Researcher: The target is an XRE family transcriptional regulator from Lactobacillus.

Target sequence: MSTLSENLKRIRKEKGLSQTELGKRIEMSPQAIHYYETGKREPNYETLRHLAGVLSVSIADLVMDKADEFEDQNRQLENDNDDLTEENQQLYDENQDLKDKLEDRENRLAGIWKQAQDLISDLVDERPYDGIQWVYDDLDEIMERADYD

Starting binder: SEAAAQAHIRFVREQARTALRIFRRAASNIYGPDAPITKELVREFEASMDGTVDRVIAKLEERHRREEAQ

Folding the sequences together gives this model.
């Protein structure tokens, strides 16, 4: 039996209608209702609308398997939840990593500031400063004069 | 000598310009060249360095004056 035939029979019985009573309401014979409920005949869309109307349900209620639909929805929601949980953890870890890298770079910038100030301040002493090769390169003229003296 | 003192002062100014270039590059690499924080930090560094340069030059000029008097 099709999903439609099973749903139609179930809903008709839930509403307390015999096949004859339903047939009268949609102007069809009890035999036509029987054929729909056994899957021997498929109702067209207009007939489905009439059946839904008389039974006070939606067309979806007649054609959809509710149990399978809920199972599929639940499975999809579980998969989505698992995916989101994993993505959330990955984003959290990446965020922490980026924060650590930024802090390291900010500390280096502060170091450059302090080193530059100290280097310039030390130029007053006129002594060679260990680790400042560029200071020596520009003093070649002075050192050449000292060699001649 | 006066020539040696002026050469020393020019050297200090050149090194300060180099330091400014280095700091600007570092700040730009961290925050971006056009970010407001980059521009603010560079302005603050330049102002601080200008003060340091002025103090060094003043000390060099005073030392030169004392050496000429001896």
């Amino acid at each position: 039996m099709s999903t439609l035939s099973e749903n139609l029979k179930r809903i008709r019985k839930e509403k307390g209608l015999s096949q004859t009573e339903l047939g009268k309401r949609i102007e069809m014979s009890p035999q036509a209702i029987h054929y729909y409920e056994t899957g021997k005949r498929e109702p067209n869309y207009e007939t489905l609308r009439h059946l839904a109307g008389v039974l006070s349900v939606s067309i979806a209620d007649l054609v959809m398997d509710k149990a399978d639909e809920f199972e599929d929805q639940n499975r999809q929601l579980e998969n989505d939840n698992d995916d989101l949980t994993e993505e959330n953890q990955q984003l959290y870890d990446e965020n922490q990593d980026l924060k650590d890298k930024l802090e390291d770079r900010e500390n280096r910038l502060a170091g450059i500031w302090k080193q530059a100030q100290d280097l310039i301040s030390d130029l007053v002493d006129e002594r060679p400063y260990d680790g400042i090769q560029w200071v020596y390169d520009d003093l070649d003229e002075i050192m050449e004069r000292a060699d001649y003296d | 000598s006066e020539a040696a003192a002026q050469a020393h002062i020019r050297f200090v100014r050149e090194q300060a310009r180099t330091a400014l270039r280095i700091f600007r590059r570092a700040a730009s690499n961290i925050y971006g060249p056009d970010a407001p924080i980059t521009k603010e930090l560079v302005r603050e560094f330049e102002a601080s360095m200008d003060g340091t340069v002025d103090r060094v030059i003043a000390k060099l000029e005073e030392r030169h004056r004392r050496e000429e008097a001896q």

Modeller: All structures here are predicted, and every effect on binding is a computed judgement of the modelled interface, not a measurement.

Researcher: What happens with L to M at position 41, T to I at 52 and V to M at 56?

Modeller: Predicted binding is far weaker, with no reliable pose. All three lie in the binder's second helix. L41 only grazes the target, but T52 hydrogen-bonds to the target's Q117, and V56 rests on its S121 and V124. Isoleucine cannot make that bond and methionine may crowd the site, though their effects cannot be separated.

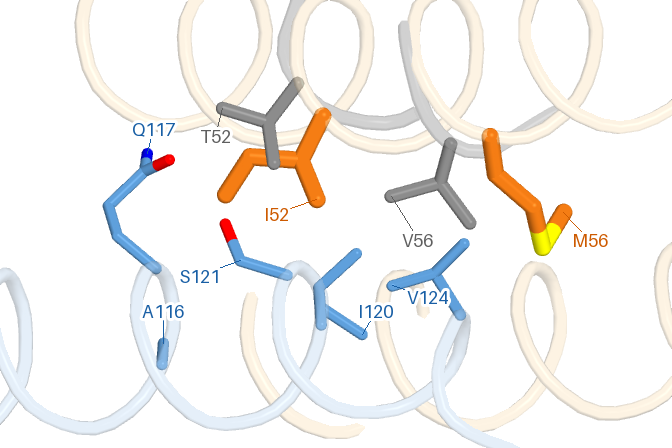
T to I at 52 and V to M at 56, overlaid on the earlier pose near Q117, S121 and V124, with old side chains gray, new ones orange and target residues blue. Only one of the repeated predictions is pictured each time, with dashes for its possible hydrogen bonds; some don't hold up in repeat predictions, and the text doesn't count them.

Researcher: And A to R at position 19 with I to L at 22?

Modeller: Predicted binding is about unchanged, so the starting design remains the current lead. The pose differs, however. In the first helix, A19 and I22 originally brush the target's A116 and I112, whereas R19 grazes its M64 and L22 meets its D72. This says little about what suits the original site.

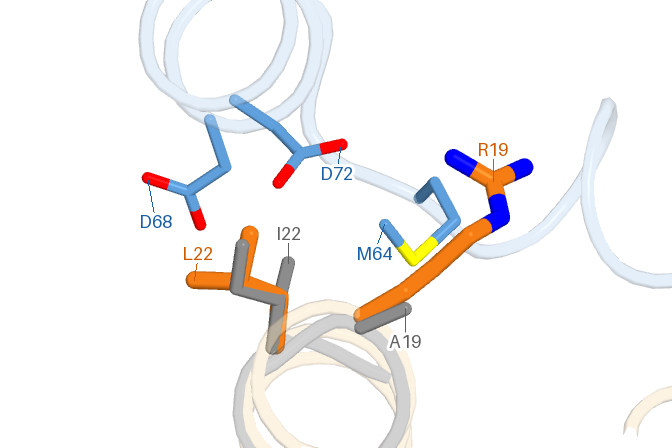
A to R at 19 and I to L at 22 near the target's M64, D68 and D72, with the old binder overlaid on the new pose.

Researcher: What about A to L at position 19 and F to Y at 23?

Modeller: This pair is predicted to boost binding and becomes the current lead. Where alanine hardly reaches, L19 contacts the target's A116, I120, L139 and I142. Y23 keeps phenylalanine's contacts with the target's L109 and W113. Filling a hydrophobic gap with leucine is a plausible explanation, although tyrosine may contribute.

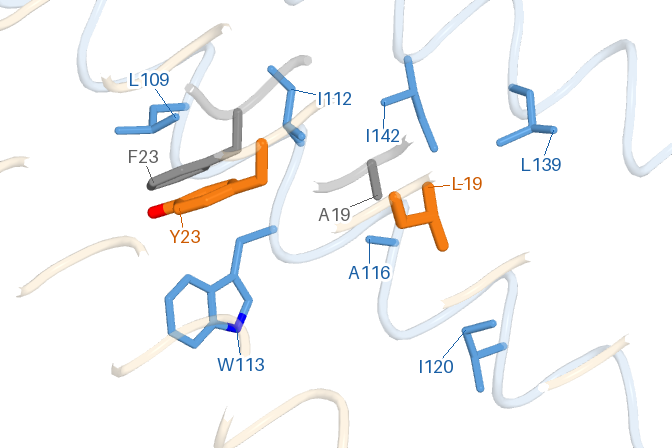
A to L at 19 and F to Y at 23 among the target's L109, W113, A116, I120, L139 and I142.

Researcher: How does Y to V at position 23 fare with S to L at 48?

Modeller: That mutant is predicted to bind much more weakly and has no dependable pose. Valine offers far less surface than the ring lying against the target's L109 and W113, and leucine cannot reproduce the hydrogen bond from binder S48 to target Q117. Either loss could matter.

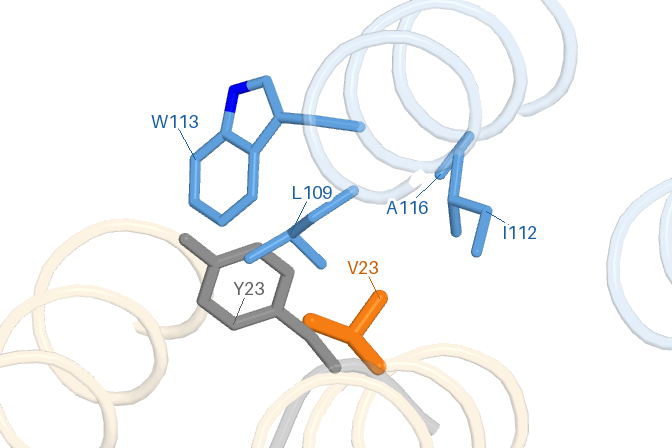
Y to V at 23 beside the target's L109, I112, W113 and A116.

Researcher: Suppose we take V to F at position 12 and R to Y at 63.

Modeller: They are expected to hurt badly. F12 touches the target's V124 as well as L123, but Y63 loses arginine's hydrogen bond to the V124 backbone. Binder H8 also loses its bond to the target's L123 backbone, and binder E44 and L60 lose their packing. The larger ring may push the helices out of place.

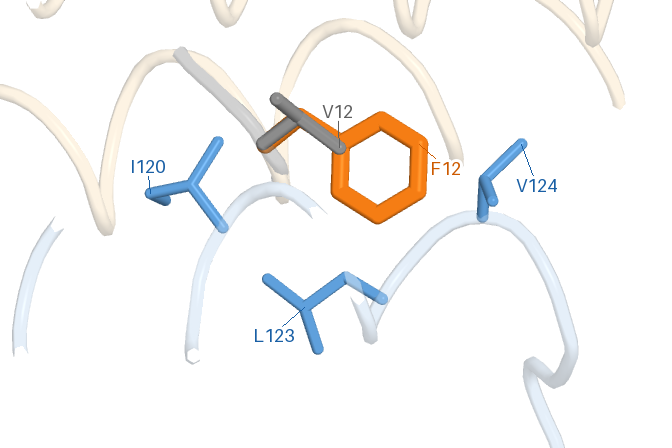
V to F at 12 near the target's I120, L123 and V124.

Researcher: And V to A at position 12 with F to M at 45?

Modeller: Predicted binding is weaker. A12 only skims the target's L123, which valine sits against. In the second helix, M45 retains the target's W113 but loses phenylalanine's contact with A116. Both substitutions appear to thin the hydrophobic packing.

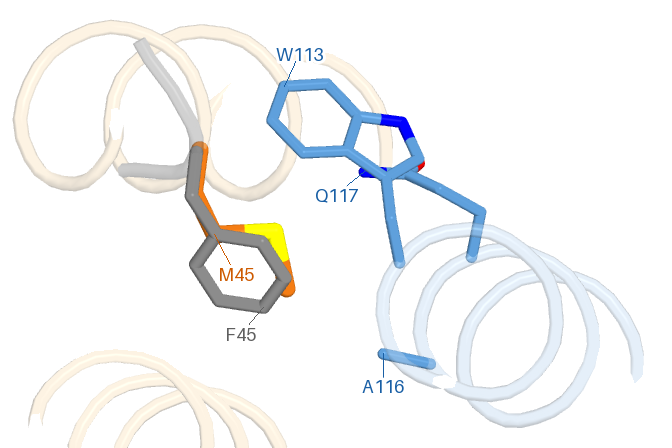
F to M at 45 beside the target's W113, A116 and Q117.

Researcher: What do F to L at position 11 and A to G at 26 do?

Modeller: They are predicted to diminish binding. F11 lies against the target's L123, I132 and V135, while leucine finds no stable contact. G26 keeps only a trace of alanine's contact with the target's A146, and binder L19 and A27 each lose a partner. Shorter reach and glycine's tendency to loosen helices could both contribute.

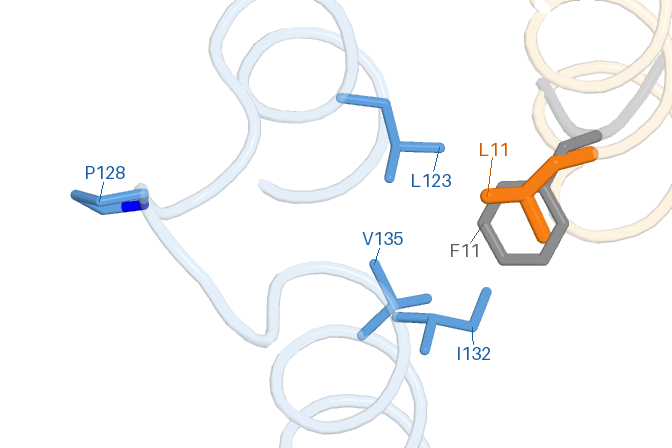
F to L at 11 near the target's L123, P128, I132 and V135.

Researcher: How about A to E at position 4 and E to L at 44?

Modeller: These are predicted to be harmless but bring no gain, so neither is kept. E4, near the binder's N-terminus, merely brushes the target's Y129. L44 lies on the target's W113 just as glutamate does, suggesting that this contact needs no charge.

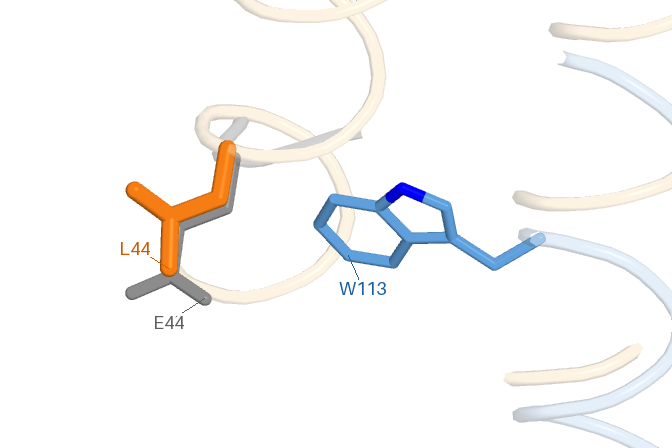
E to L at 44 beside the target's W113.

Researcher: What follows from I to R at position 22 and Y to W at 23?

Modeller: The pair is predicted to be very harmful. R22 trades isoleucine's packing on the target's I142 and M143 for contacts with Y136 and L139, including a backbone hydrogen bond, and a salt bridge to D140. W23 keeps tyrosine's partners. Meanwhile, binder F11 and Q15 lose the target's V135, and binder L19 loses I142. The new polar contacts may not repay the disturbed hydrophobic packing.

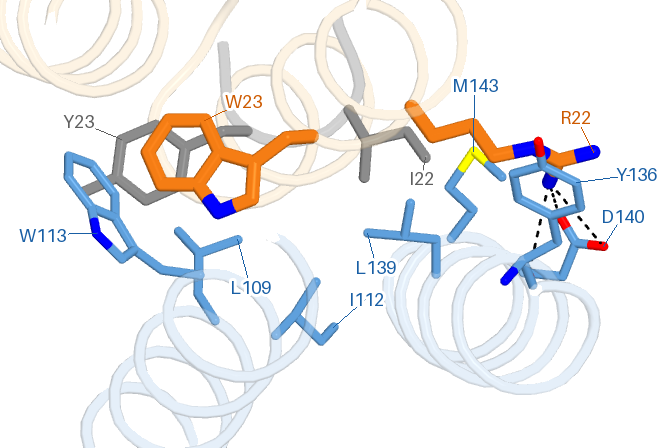
I to R at 22 and Y to W at 23 near the target's L109, W113, Y136, L139 and D140.

Researcher: And Y to W at position 23, Y to R at 31 and V to F at 56?

Modeller: Predicted binding is much weaker, and no convincing pose emerges. In the current lead, Y31 packs against the target's E106 and hydrogen-bonds to it, while V56 sits on the target's I120 and V124. Arginine might pair with glutamate but lacks the ring, and phenylalanine may be too bulky. No single substitution can be blamed.

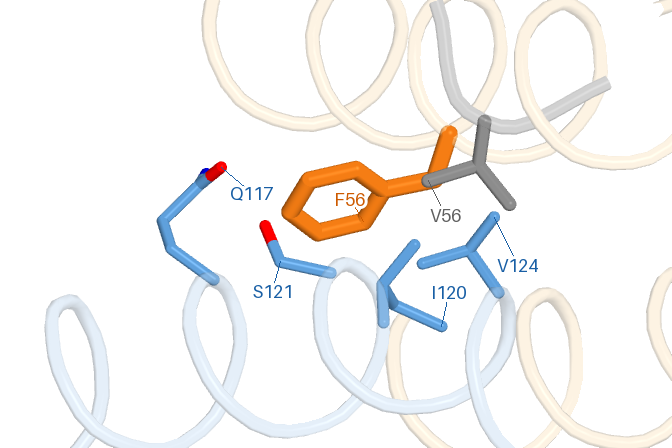
V to F at 56, overlaid on the earlier pose near the target's Q117, I120, S121 and V124.

Researcher: What about H to W at position 8 and I to K at 37?

Modeller: This mutant is predicted to bind more tightly and takes over as the current lead. W8 preserves histidine's hydrogen bond to the target's L123 backbone and packs against L123, E126 and I132 instead of P128, although binder F11 and I22 each lose a contact. Tryptophan's ring NH and broader surface seem well suited here. Position 37 has no lasting target contact either way, but lysine could help indirectly.

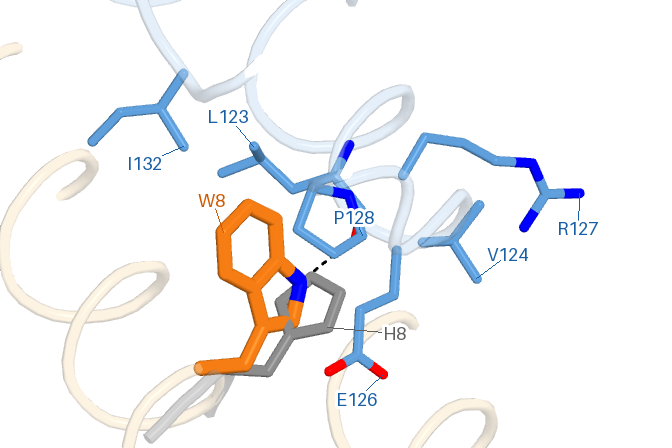
H to W at 8 among the target's L123, E126, P128 and I132.

Researcher: How does Y to W at position 23 do with L to I at 60?

Modeller: It is expected to neither help nor hurt, and the current lead stays. W23 adds the target's I112 to L109 and W113, while I60 mostly loses leucine's contact with the target's V124. Tryptophan therefore seems tolerable, which casts suspicion on its companion substitutions in the earlier mutants, though the background differs.

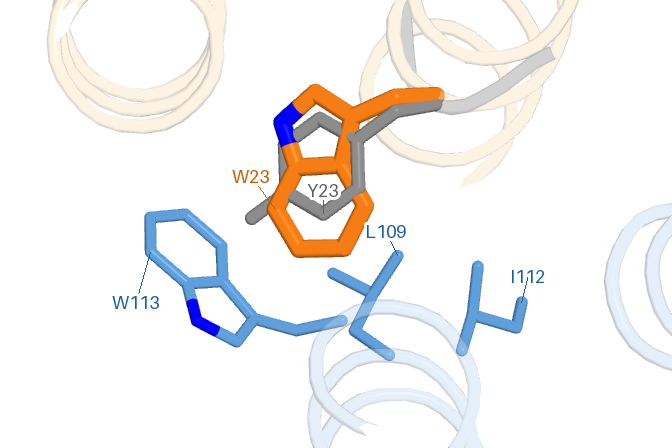
Y to W at 23 beside the target's L109, I112 and W113.

Researcher: And S to K at position 48 with R to V at 63?

Modeller: Predicted binding hardly moves, so these are not carried forward. K48 lies against the target's W113 and Q117 without serine's hydrogen bond, and V63 gives up the bond to the target's V124 backbone. Neither bond looks essential, so their loss alone probably does not explain the earlier setbacks.

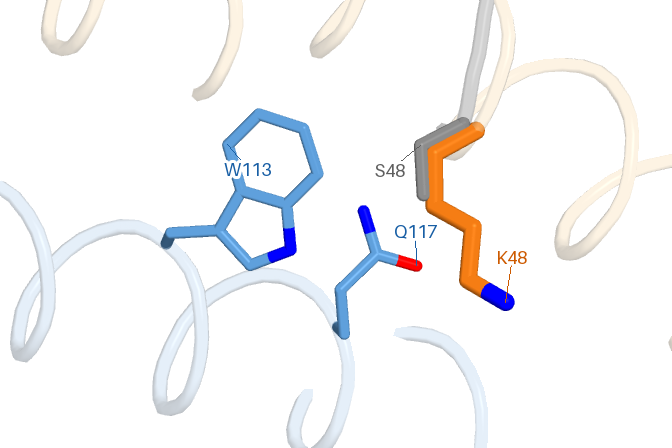
S to K at 48 beside the target's W113 and Q117.

Researcher: What happens with F to N at position 11, R to I at 25 and V to H at 56?

Modeller: Together they are predicted to diminish binding sharply. N11 retains little of phenylalanine's packing on the target's I132, V135 and Y136. H56 keeps the target's V124 but loses I120 and S121, and I25 drops a faint contact with its M143. Binder W8 also loses its backbone hydrogen bond. Polar side chains at 11 and 56 probably suit these largely hydrophobic patches poorly.

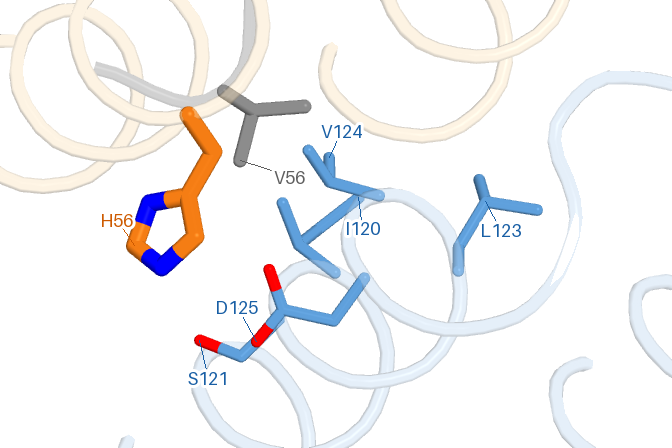
V to H at 56 near the target's I120, S121 and V124.

Researcher: How about Q to F at position 15 and Y to W at 31?

Modeller: These are expected to hurt a great deal. F15 reaches the target's L119, I120, V135 and L139, where glutamine touches L123 and V135. W31 adds the target's L109 but loses the hydrogen bond to E106. Binder W8 loses its backbone bond too, and binder F11 and L19 each lose a partner, so the larger rings may gain contacts at their neighbours' expense.

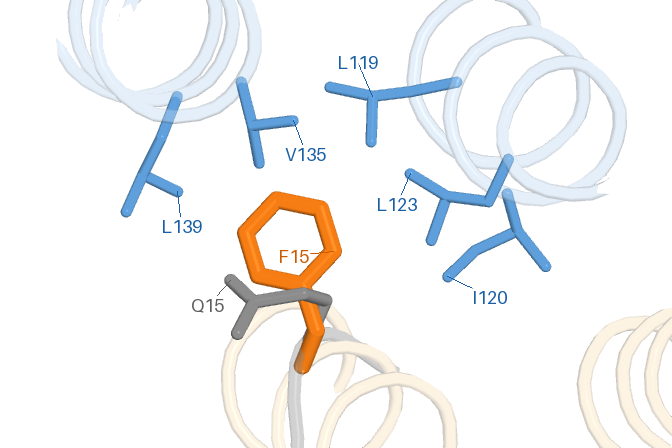
Q to F at 15 among the target's L119, I120, L123, V135 and L139.

Researcher: And Q to I at position 15, R to H at 25 and M to S at 49?

Modeller: The combination is predicted to be helpful and becomes the current lead. I15 keeps glutamine's partners, the target's L123 and V135, with a nonpolar side chain that should suit them better. H25 replaces a glancing contact with a hydrogen bond to the target's D147 backbone and packing on Y148. S49 exchanges methionine's packing on the target's A116, Q117 and I120 for a hydrogen bond to Q117. Binder T18, L19 and I22 gain contacts, while F11 and V56 each lose one. The credit cannot be divided among the three.

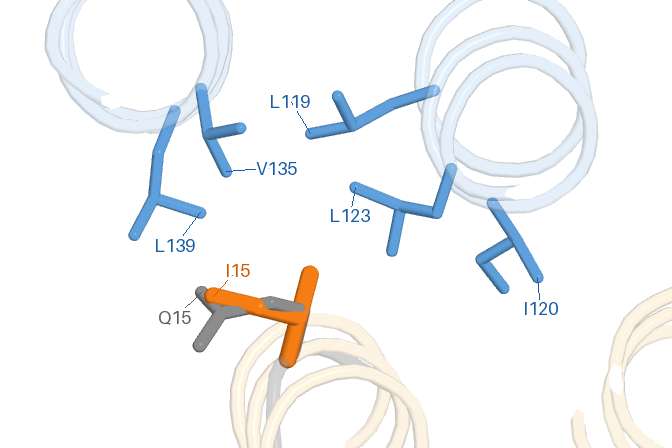
Q to I at 15 among the target's L119, I120, L123, V135 and L139.

Researcher: Which design is best overall?

Modeller: That last mutant, which is predicted to bind far more tightly than the start, with a confidently modelled interface. It carries the new W8, I15, L19, Y23, H25, K37 and S49.

Final binder: SEAAAQAWIRFVREIARTLLRIYRHAASNIYGPDAPKTKELVREFEASSDGTVDRVIAKLEERHRREEAQ

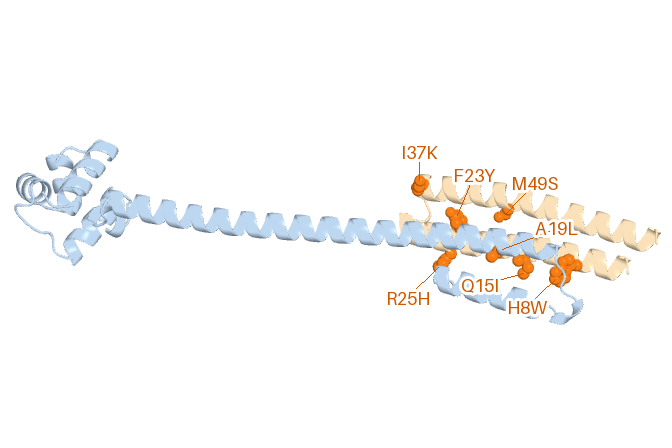
The final complex, with the target pale blue, the binder pale orange and side chains that differ from the start as orange spheres.

Researcher: What does this target want from a binder?

Modeller: The predictions favor a hydrophobic face on the binder's first helix. That means aromatics at 8 and 11 near the target's I132 and V135, valine and isoleucine at 12 and 15 against its L123, leucine and isoleucine at 19 and 22 around its L139, and an aromatic at 23 on its L109 and W113. On the second helix, they favor F45 against the target's W113 and a compact valine at 56 against its V124.

Hydrogen bonds complete the favored pattern: binder W8 and H25 to the target's backbone, Y31 to its E106, and S49 and T52 to its Q117. Binder positions 44, 48 and 63 tolerate some change.

Since substitutions always come in groups, the cautions are inferences. The predictions argue against shrinking binder positions 11, 12 or 23, adding bulk at 12 or 56, placing a ring at 15 or a charge at 22, and replacing Y31, especially when a new contact costs existing ones.